The target is a DUF1257 domain-containing protein: MSHFSTIKTQLREAEPLIKAITQLGYEINKEEKFVKGYNGQFTAVDISMDLPEDTKVGFKWDNNSNAYELVTDLDLWKFNIPVERFISKVTQMYAYHTIISKTEDDGYQIVEQKNKNDGSIELVLTKWES

The starting minibinder: HIKIVRFKLIFESDGKEYGYIEVKKIEEGGKVTLIIKIDFPFDDREEDLNRDEFFERVWQRIKRV

Predicted structure:
């Protein structure tokens, strides 16, 4: 019987998800695509990362929800940010990178980015249309 | 010409706003400028968040501004 829990997310594209994780300062395990759990158990994931306090977490694609699910052993979750808040932080940064990717695909160039004191991000983008 | 669209992110339990994406689209002489503000504060009620398809819908609506 597995000790791993899965938590549904709204994260549907790998590229902005990976960029979000990296920009938040977490390290993706490029060679090991599994999450270690209680008593040496392992489960396969598509994206694996190590969080502070030796907390192991991954994202695995779920065909039923057409989105990534967070996979972790909650009994081993020692990071001082709760798992739901971690998902929210990733989702916020994912939204940022999705917007960047989509505007770039539509021909926009970033002119300016401001990180506001209230935690918001302001982007100025331009393109020329003929 | 300036168009402004704001996409609110709300808690489903009480409808309170926890964040937004605001887009200003400015079209002048063949140049299009987007000013996009992304304000997603963290909140202790995160399990209550509207998690439906908002990223896909947000981009489609931005394109229509």
């Amino acid at each position: 019987m597995s000790h791993f829990s899965t938590i549904k997310t709204q994260l549907r594209e790998a590229e902005p998800l990976i960029k979000a994780i990296t920009q938040l300062g977490y390290e993706i395990n490029k060679e090991e695509k599994f999450v270690k759990g209680y008593n040496g158990q392992f489960t396969a994931v598509d994206i694996s990362m190590d969080l502070p306090e030796d907390t192991k977490v991954g994202f695995k694609w779920d065909n039923n929800s057409n989105a990534y699910e967070l996979v972790t052993d909650l009994d081993l979750w020692k990071f001082n940010i709760p798992v739901e808040r971690f998902i929210s932080k990733v989702t916020q940064m994912y939204a940022y990178h999705t917007i960047i990717s989509k505007t770039e695909d539509d021909g926009y160039q970033i002119v300016e980015q401001k990180n506001k004191n209230d935690g918001s991000i302001e982007l100025v983008l331009t393109k020329w249309e003929s | 010409h300036i168009k402004i669209v704001r996409f609110k992110l709300i808690f489903e339990s009480d409808g309170k706003e926890y964040g937004y994406i605001e887009v200003k689209k400015i079209e002048e002489g063949g140049k299009v400028t987007l000013i996009i503000k992304i304000d997603f504060p963290f909140d202790d009620r995160e399990e209550d968040l509207n998690r439906d398809e908002f990223f896909e819908r947000v981009w489609q609506r931005i394109k229509r501004v």

All structures here are computed, so every effect on binding is a prediction rather than a measurement.

The first mutant is K31D. Binder Lys31, on the third strand, rests against target Thr126 and Trp128. Predicted binding is weaker, and the starting design stays. The mutant cannot be placed reliably on the target, perhaps because aspartate is too short to cover those residues and brings negative charge near target Glu129.

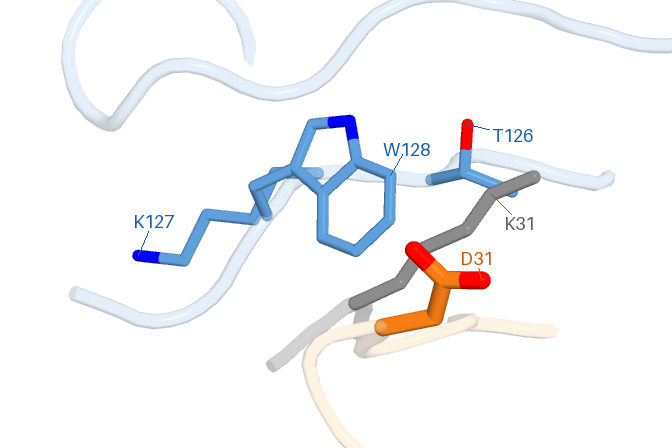
K31D, with the old side chain in gray, the new one in orange and target Thr126, Lys127 and Trp128 in blue. The close-ups each come from a single predicted structure, whose polar contacts are dashed; the text counts only contacts that most of the models share.

D44A removes a binder loop aspartate that forms a salt bridge with target Arg85. This mutant comes out far ahead in the prediction and becomes the best design so far. The binder shifts: Ala44 touches target Ile87 and makes backbone hydrogen bonds with Glu84 and Ser88, while binder Tyr18 reaches target Gln10 and Thr91. A small, neutral residue probably lets the loop settle in a way worth more than the salt bridge.

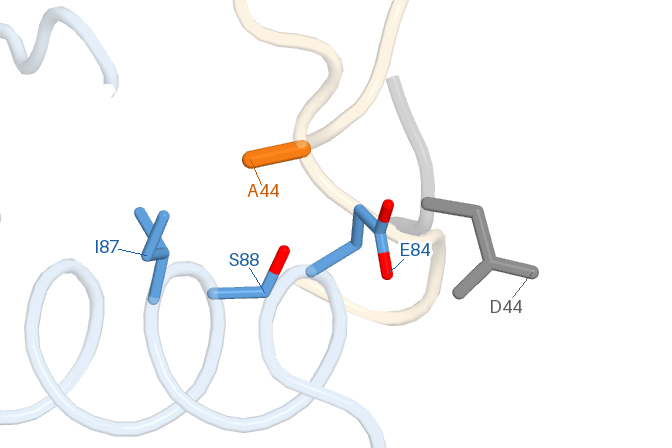
D44A near target Glu84, Ile87 and Ser88, with the old binder laid onto the new pose.

A44K/E56W replaces that alanine along with binder Glu56, a helix residue close to the like-charged target Glu13. The predicted effect is strongly negative. Lys44 finds no stable partner, Trp56 lies against target Arg12, and contacts with target Ile99, Leu125 and Arg85 disappear. A long lysine may unseat the loop, although the tryptophan could also be responsible.

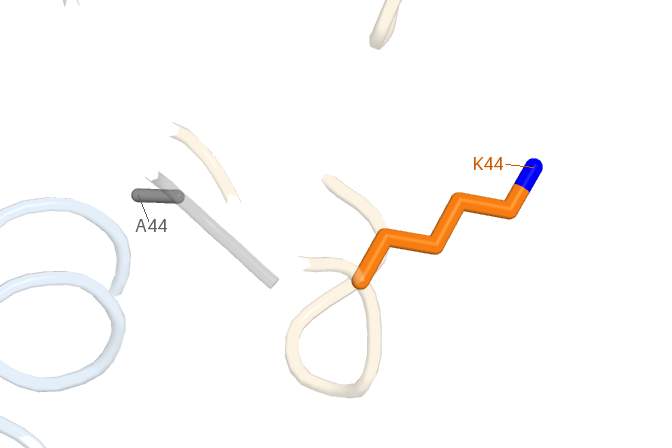
A44K, with the old binder laid onto the new pose.

F54Y adds a hydroxyl to a binder helix residue that grazes target Gln10. Predicted binding is essentially unchanged, and phenylalanine stays. Tyr54 meets target Arg12, while binder Arg51 comes close to the similarly positive target Lys8, so gains and costs may cancel.

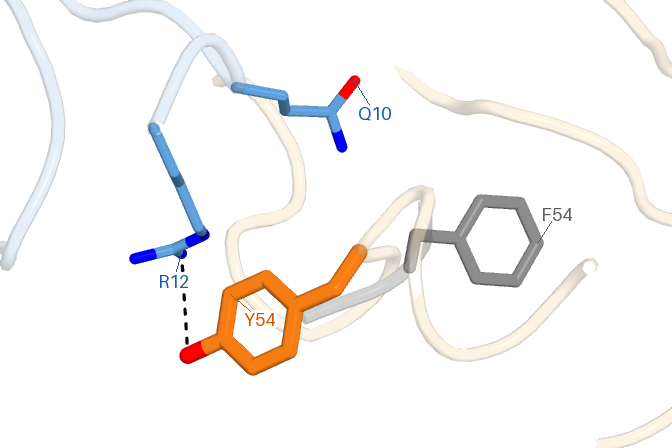
F54Y beside target Gln10 and Arg12.

L49S alters a binder loop leucine that lies along target Lys8, Thr9 and Gln10, with a backbone hydrogen bond to the last. In the prediction it scores below the best design so far. Ser49 holds no lasting contact, and binder Tyr18 lets go of target Gln10 and Thr91. Leucine's nonpolar bulk likely helps anchor this loop.

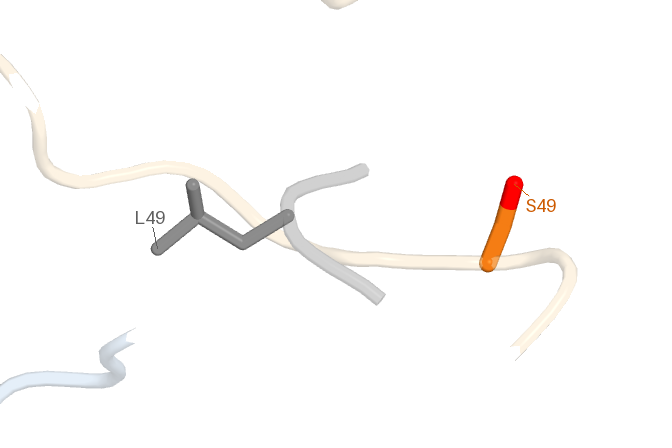
L49S, with the old binder superimposed on the new pose.

F42D changes a binder loop residue whose backbone hydrogen-bonds to target Ser88. The predicted effect is negative. Asp42 gains a salt bridge with target Lys89, but binder Tyr18 again loses its contacts. Charged groups give up favorable interactions with water when they pair, so the bridge may not repay the rearrangement.

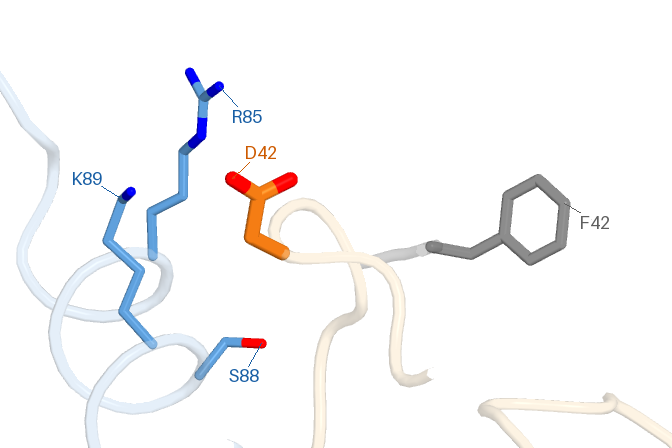
F42D near target Arg85, Ser88 and Lys89, with the old binder laid onto the new pose.

D43A/F55L edits both loop and helix. Binder Asp43 touches target Glu84 and forms a salt bridge with Arg85, while binder Phe55 sits against target Thr91, Tyr94 and Ala95. Predicted binding is stronger, and both edits carry forward. Ala43 contacts target Glu84 and Ile87, Leu55 meets target Tyr94, Ala95 and Thr98, and binder Phe54 gains target Thr91 and Tyr94. Less repulsion from Glu84 or a closer helix fit could explain the gain, but neither edit is tested alone.

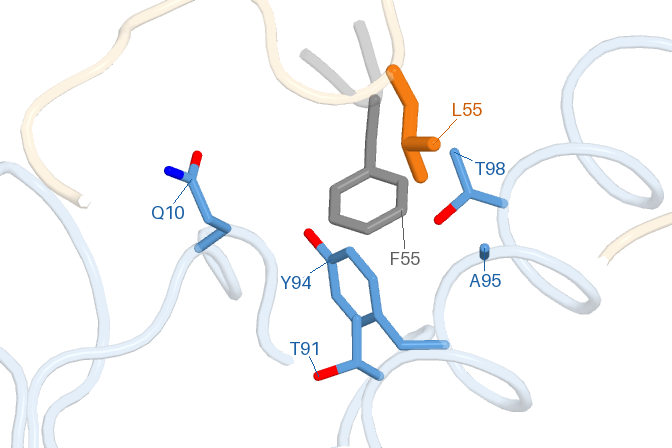
F55L among target Gln10, Thr91, Tyr94, Ala95 and Thr98.

E46Y/F54W replaces binder Glu46, which skims target Thr6, Ile7 and Lys8, and binder Phe54, now nestled against target Gln10, Thr91 and Tyr94. The pair comes out far behind in the prediction. Tyr46 leans on target Lys8, while Trp54 only brushes target Gln10 and Ala95. Tryptophan may be too large for this site, though its effect cannot be separated from that of Tyr46.

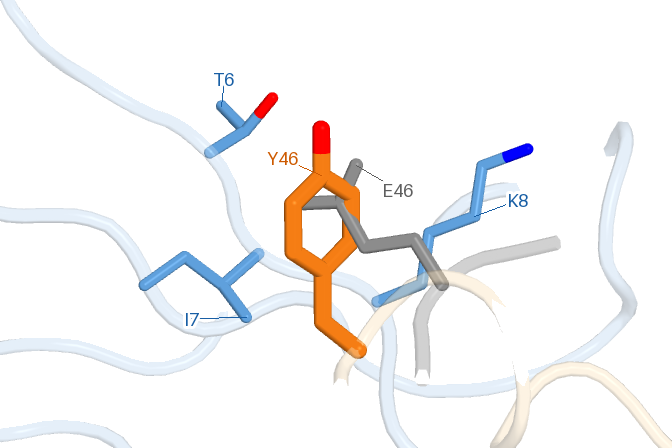
E46Y beside target Thr6, Ile7 and Lys8.

I38W enlarges a binder strand residue that contacts target Ala95, Tyr96 and Ile99 and pairs its backbone with target Ile121. Predicted binding is much weaker. Trp38 keeps those partners, but binder Ile21 and Ile36 lose target Ile99, and binder Lys37 loses its salt bridge to target Asp118. The large ring seems to fit only at its neighbors' expense.

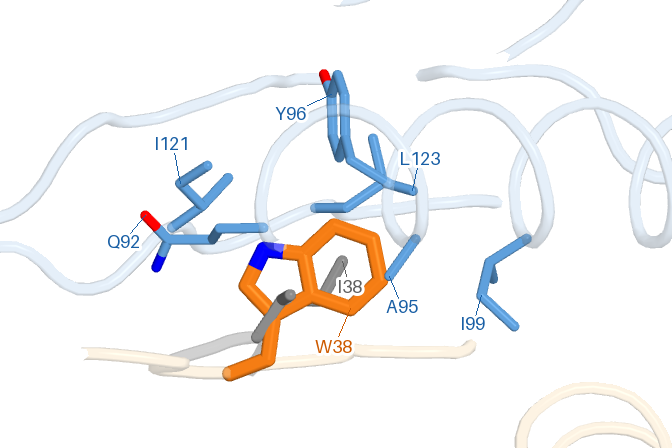
I38W among target Gln92, Ala95, Tyr96, Ile99, Ile121 and Leu123.

K31L/A43L puts leucine in place of binder Lys31, against target Thr126 and Trp128, and binder Ala43, against target Glu84 and Ile87. The mutant scores below the best design so far in the prediction. Leu31 keeps the same partners, while Leu43 trades target Glu84 for a backbone hydrogen bond to Ser88. The bridge to target Asp118 breaks, and binder Phe54 leaves target Thr91. The contacts do not reveal which edit is responsible.

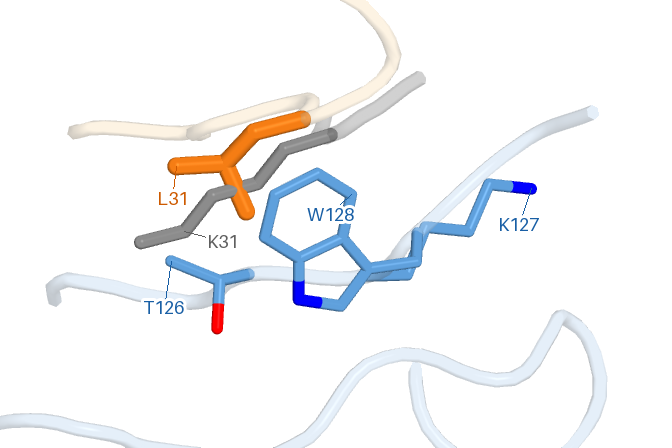
K31L beside target Thr126, Lys127 and Trp128.

R51L changes a binder helix arginine that makes a backbone hydrogen bond to target Arg12. The predicted effect is strongly positive, making this the best design so far. Leu51 settles against target Gln10 and Tyr94, with a backbone hydrogen bond to Gln10. Binder Phe11 and Phe40 also gain contacts, though Ile36 and Ile38 lose some. Leucine probably suits the tyrosine ring while removing positive charge near target Lys8 and Arg12.

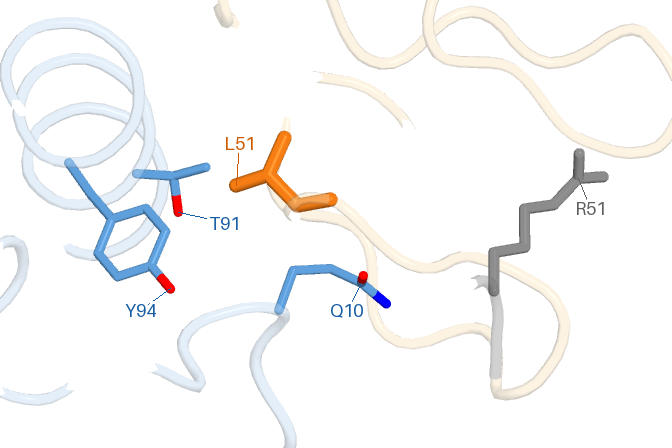
R51L near target Gln10, Thr91 and Tyr94, with the old binder laid onto the new pose.

F42L returns to binder Phe42, now only in glancing contact with target Ser88. The prediction hardly moves, so the edit is not kept. Leu42 is just as loosely engaged, suggesting that the aromatic ring is dispensable here.

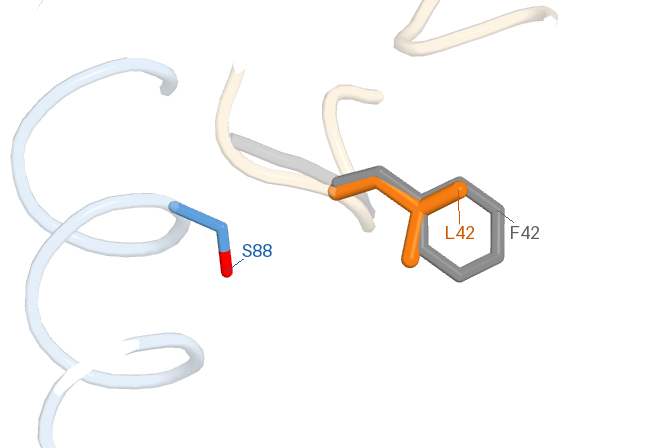
F42L beside target Ser88.

V32N/I38L edits the binder's third strand twice. Val32 touches target Tyr108 and Glu129, Ile38 touches target Tyr96, and their backbones pair with target Lys127 and Ile121, respectively. The mutant comes out about level in the prediction and is set aside. Asn32 hydrogen-bonds to target Glu129, and Leu38 adds contact with target Gln92 and Ile121. Both backbone pairings survive, which may matter more than these additions.

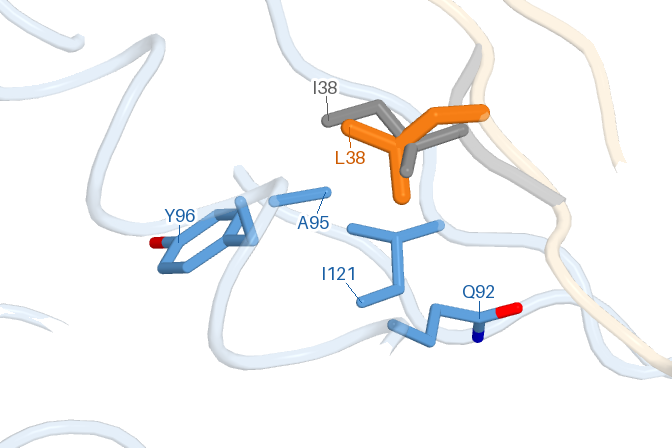
I38L among target Gln92, Ala95, Tyr96 and Ile121.

L34I/A44S changes binder Leu34, which touches target Tyr108 and pairs with the backbone of Leu125, and binder Ala44, by now at the fringe of target Lys8, Thr9 and Gln10. The predicted effect is neutral, and neither edit is adopted. Ile34 adds packing against target Leu125, while Ser44 remains peripheral. Both roughly preserve size, which likely explains the tolerance.

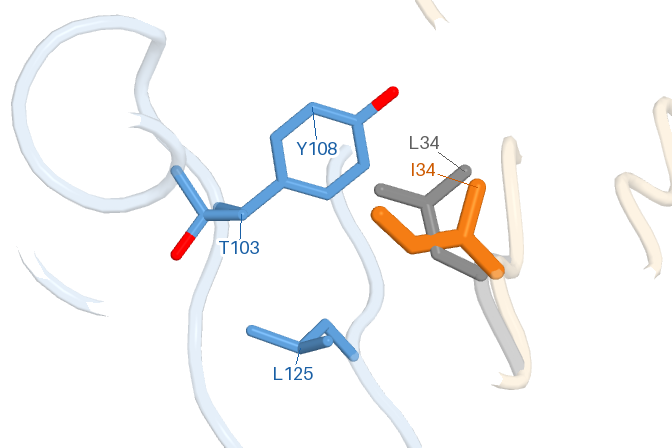
L34I beside target Thr103, Tyr108 and Leu125.

E46N removes the charge from binder Glu46, which now makes a backbone hydrogen bond to target Gln10. Predicted binding stays about the same, and glutamate remains. Asn46 makes the same bond, as expected if the side chain contributes little to it.

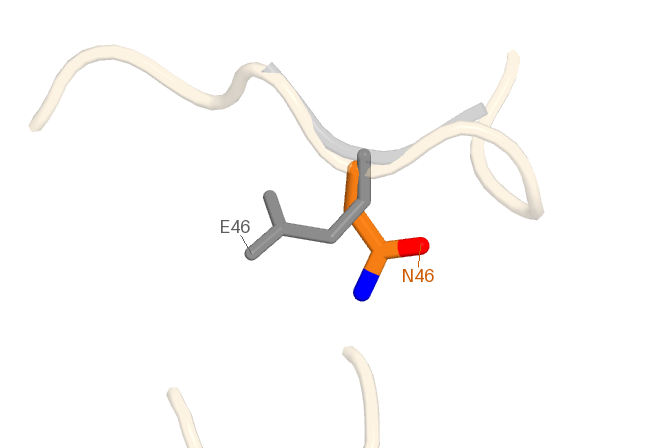
A close-up of E46N.

V32A/N50H trims binder Val32, against target Tyr108 and Glu129, and replaces binder Asn50, which touches and hydrogen-bonds to target Arg12. In the prediction it scores about even with the best design so far. Ala32 retains target Tyr108 and its backbone pairing, while His50 stays against target Arg12 and makes a backbone hydrogen bond to Gln10. The essential contacts apparently survive.

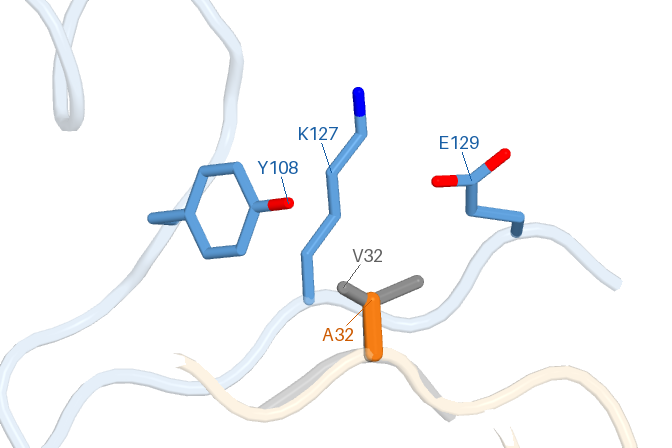
V32A beside target Tyr108, Lys127 and Glu129.

The best design overall carries D43A/D44A/R51L/F55L, and its predicted binding is much stronger than the start's: HIKIVRFKLIFESDGKEYGYIEVKKIEEGGKVTLIIKIDFPFAAREEDLNLDEFLERVWQRIKRV

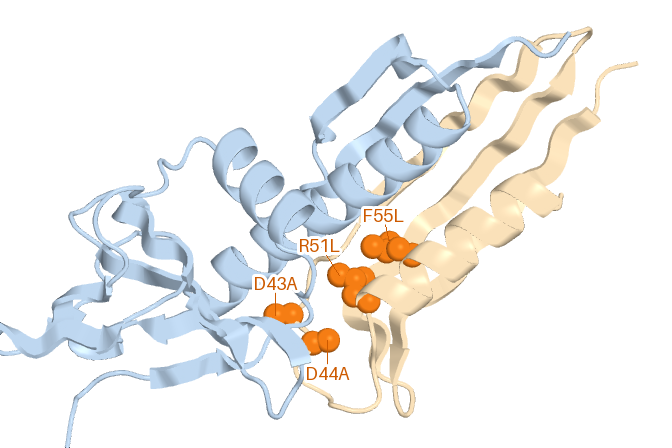
The final complex, with the target in pale blue, the binder in pale orange and side chains that differ from the start as orange spheres.

The predictions favor a binder whose residues 30 to 38 pair, backbone to backbone, along target Ile121 to Glu129. On that stretch they favor lysine at 31, against target Trp128, and medium nonpolar side chains at 34 and 38, facing target Tyr108 and Tyr96. On the binder helix, leucines at 51 and 55 cover target Tyr94, Ala95, Thr98 and Ile99, with the clearer evidence for 51. Binder Trp59 extends that surface but is never varied. In the connecting loop, the predictions favor leucine at 49 and small, neutral residues at 44 and probably 43.

They disfavor aspartate at binder positions 31, 42 and 44, serine at 49 and tryptophan at 38. Large replacements at 43, 44, 46, 54 and 56 are suspect, although those that lose are tested only in pairs. Overall, the modeled target rewards preserved strand pairing and well-sized nonpolar side chains more than added bulk or salt bridges at binder positions 42 to 44.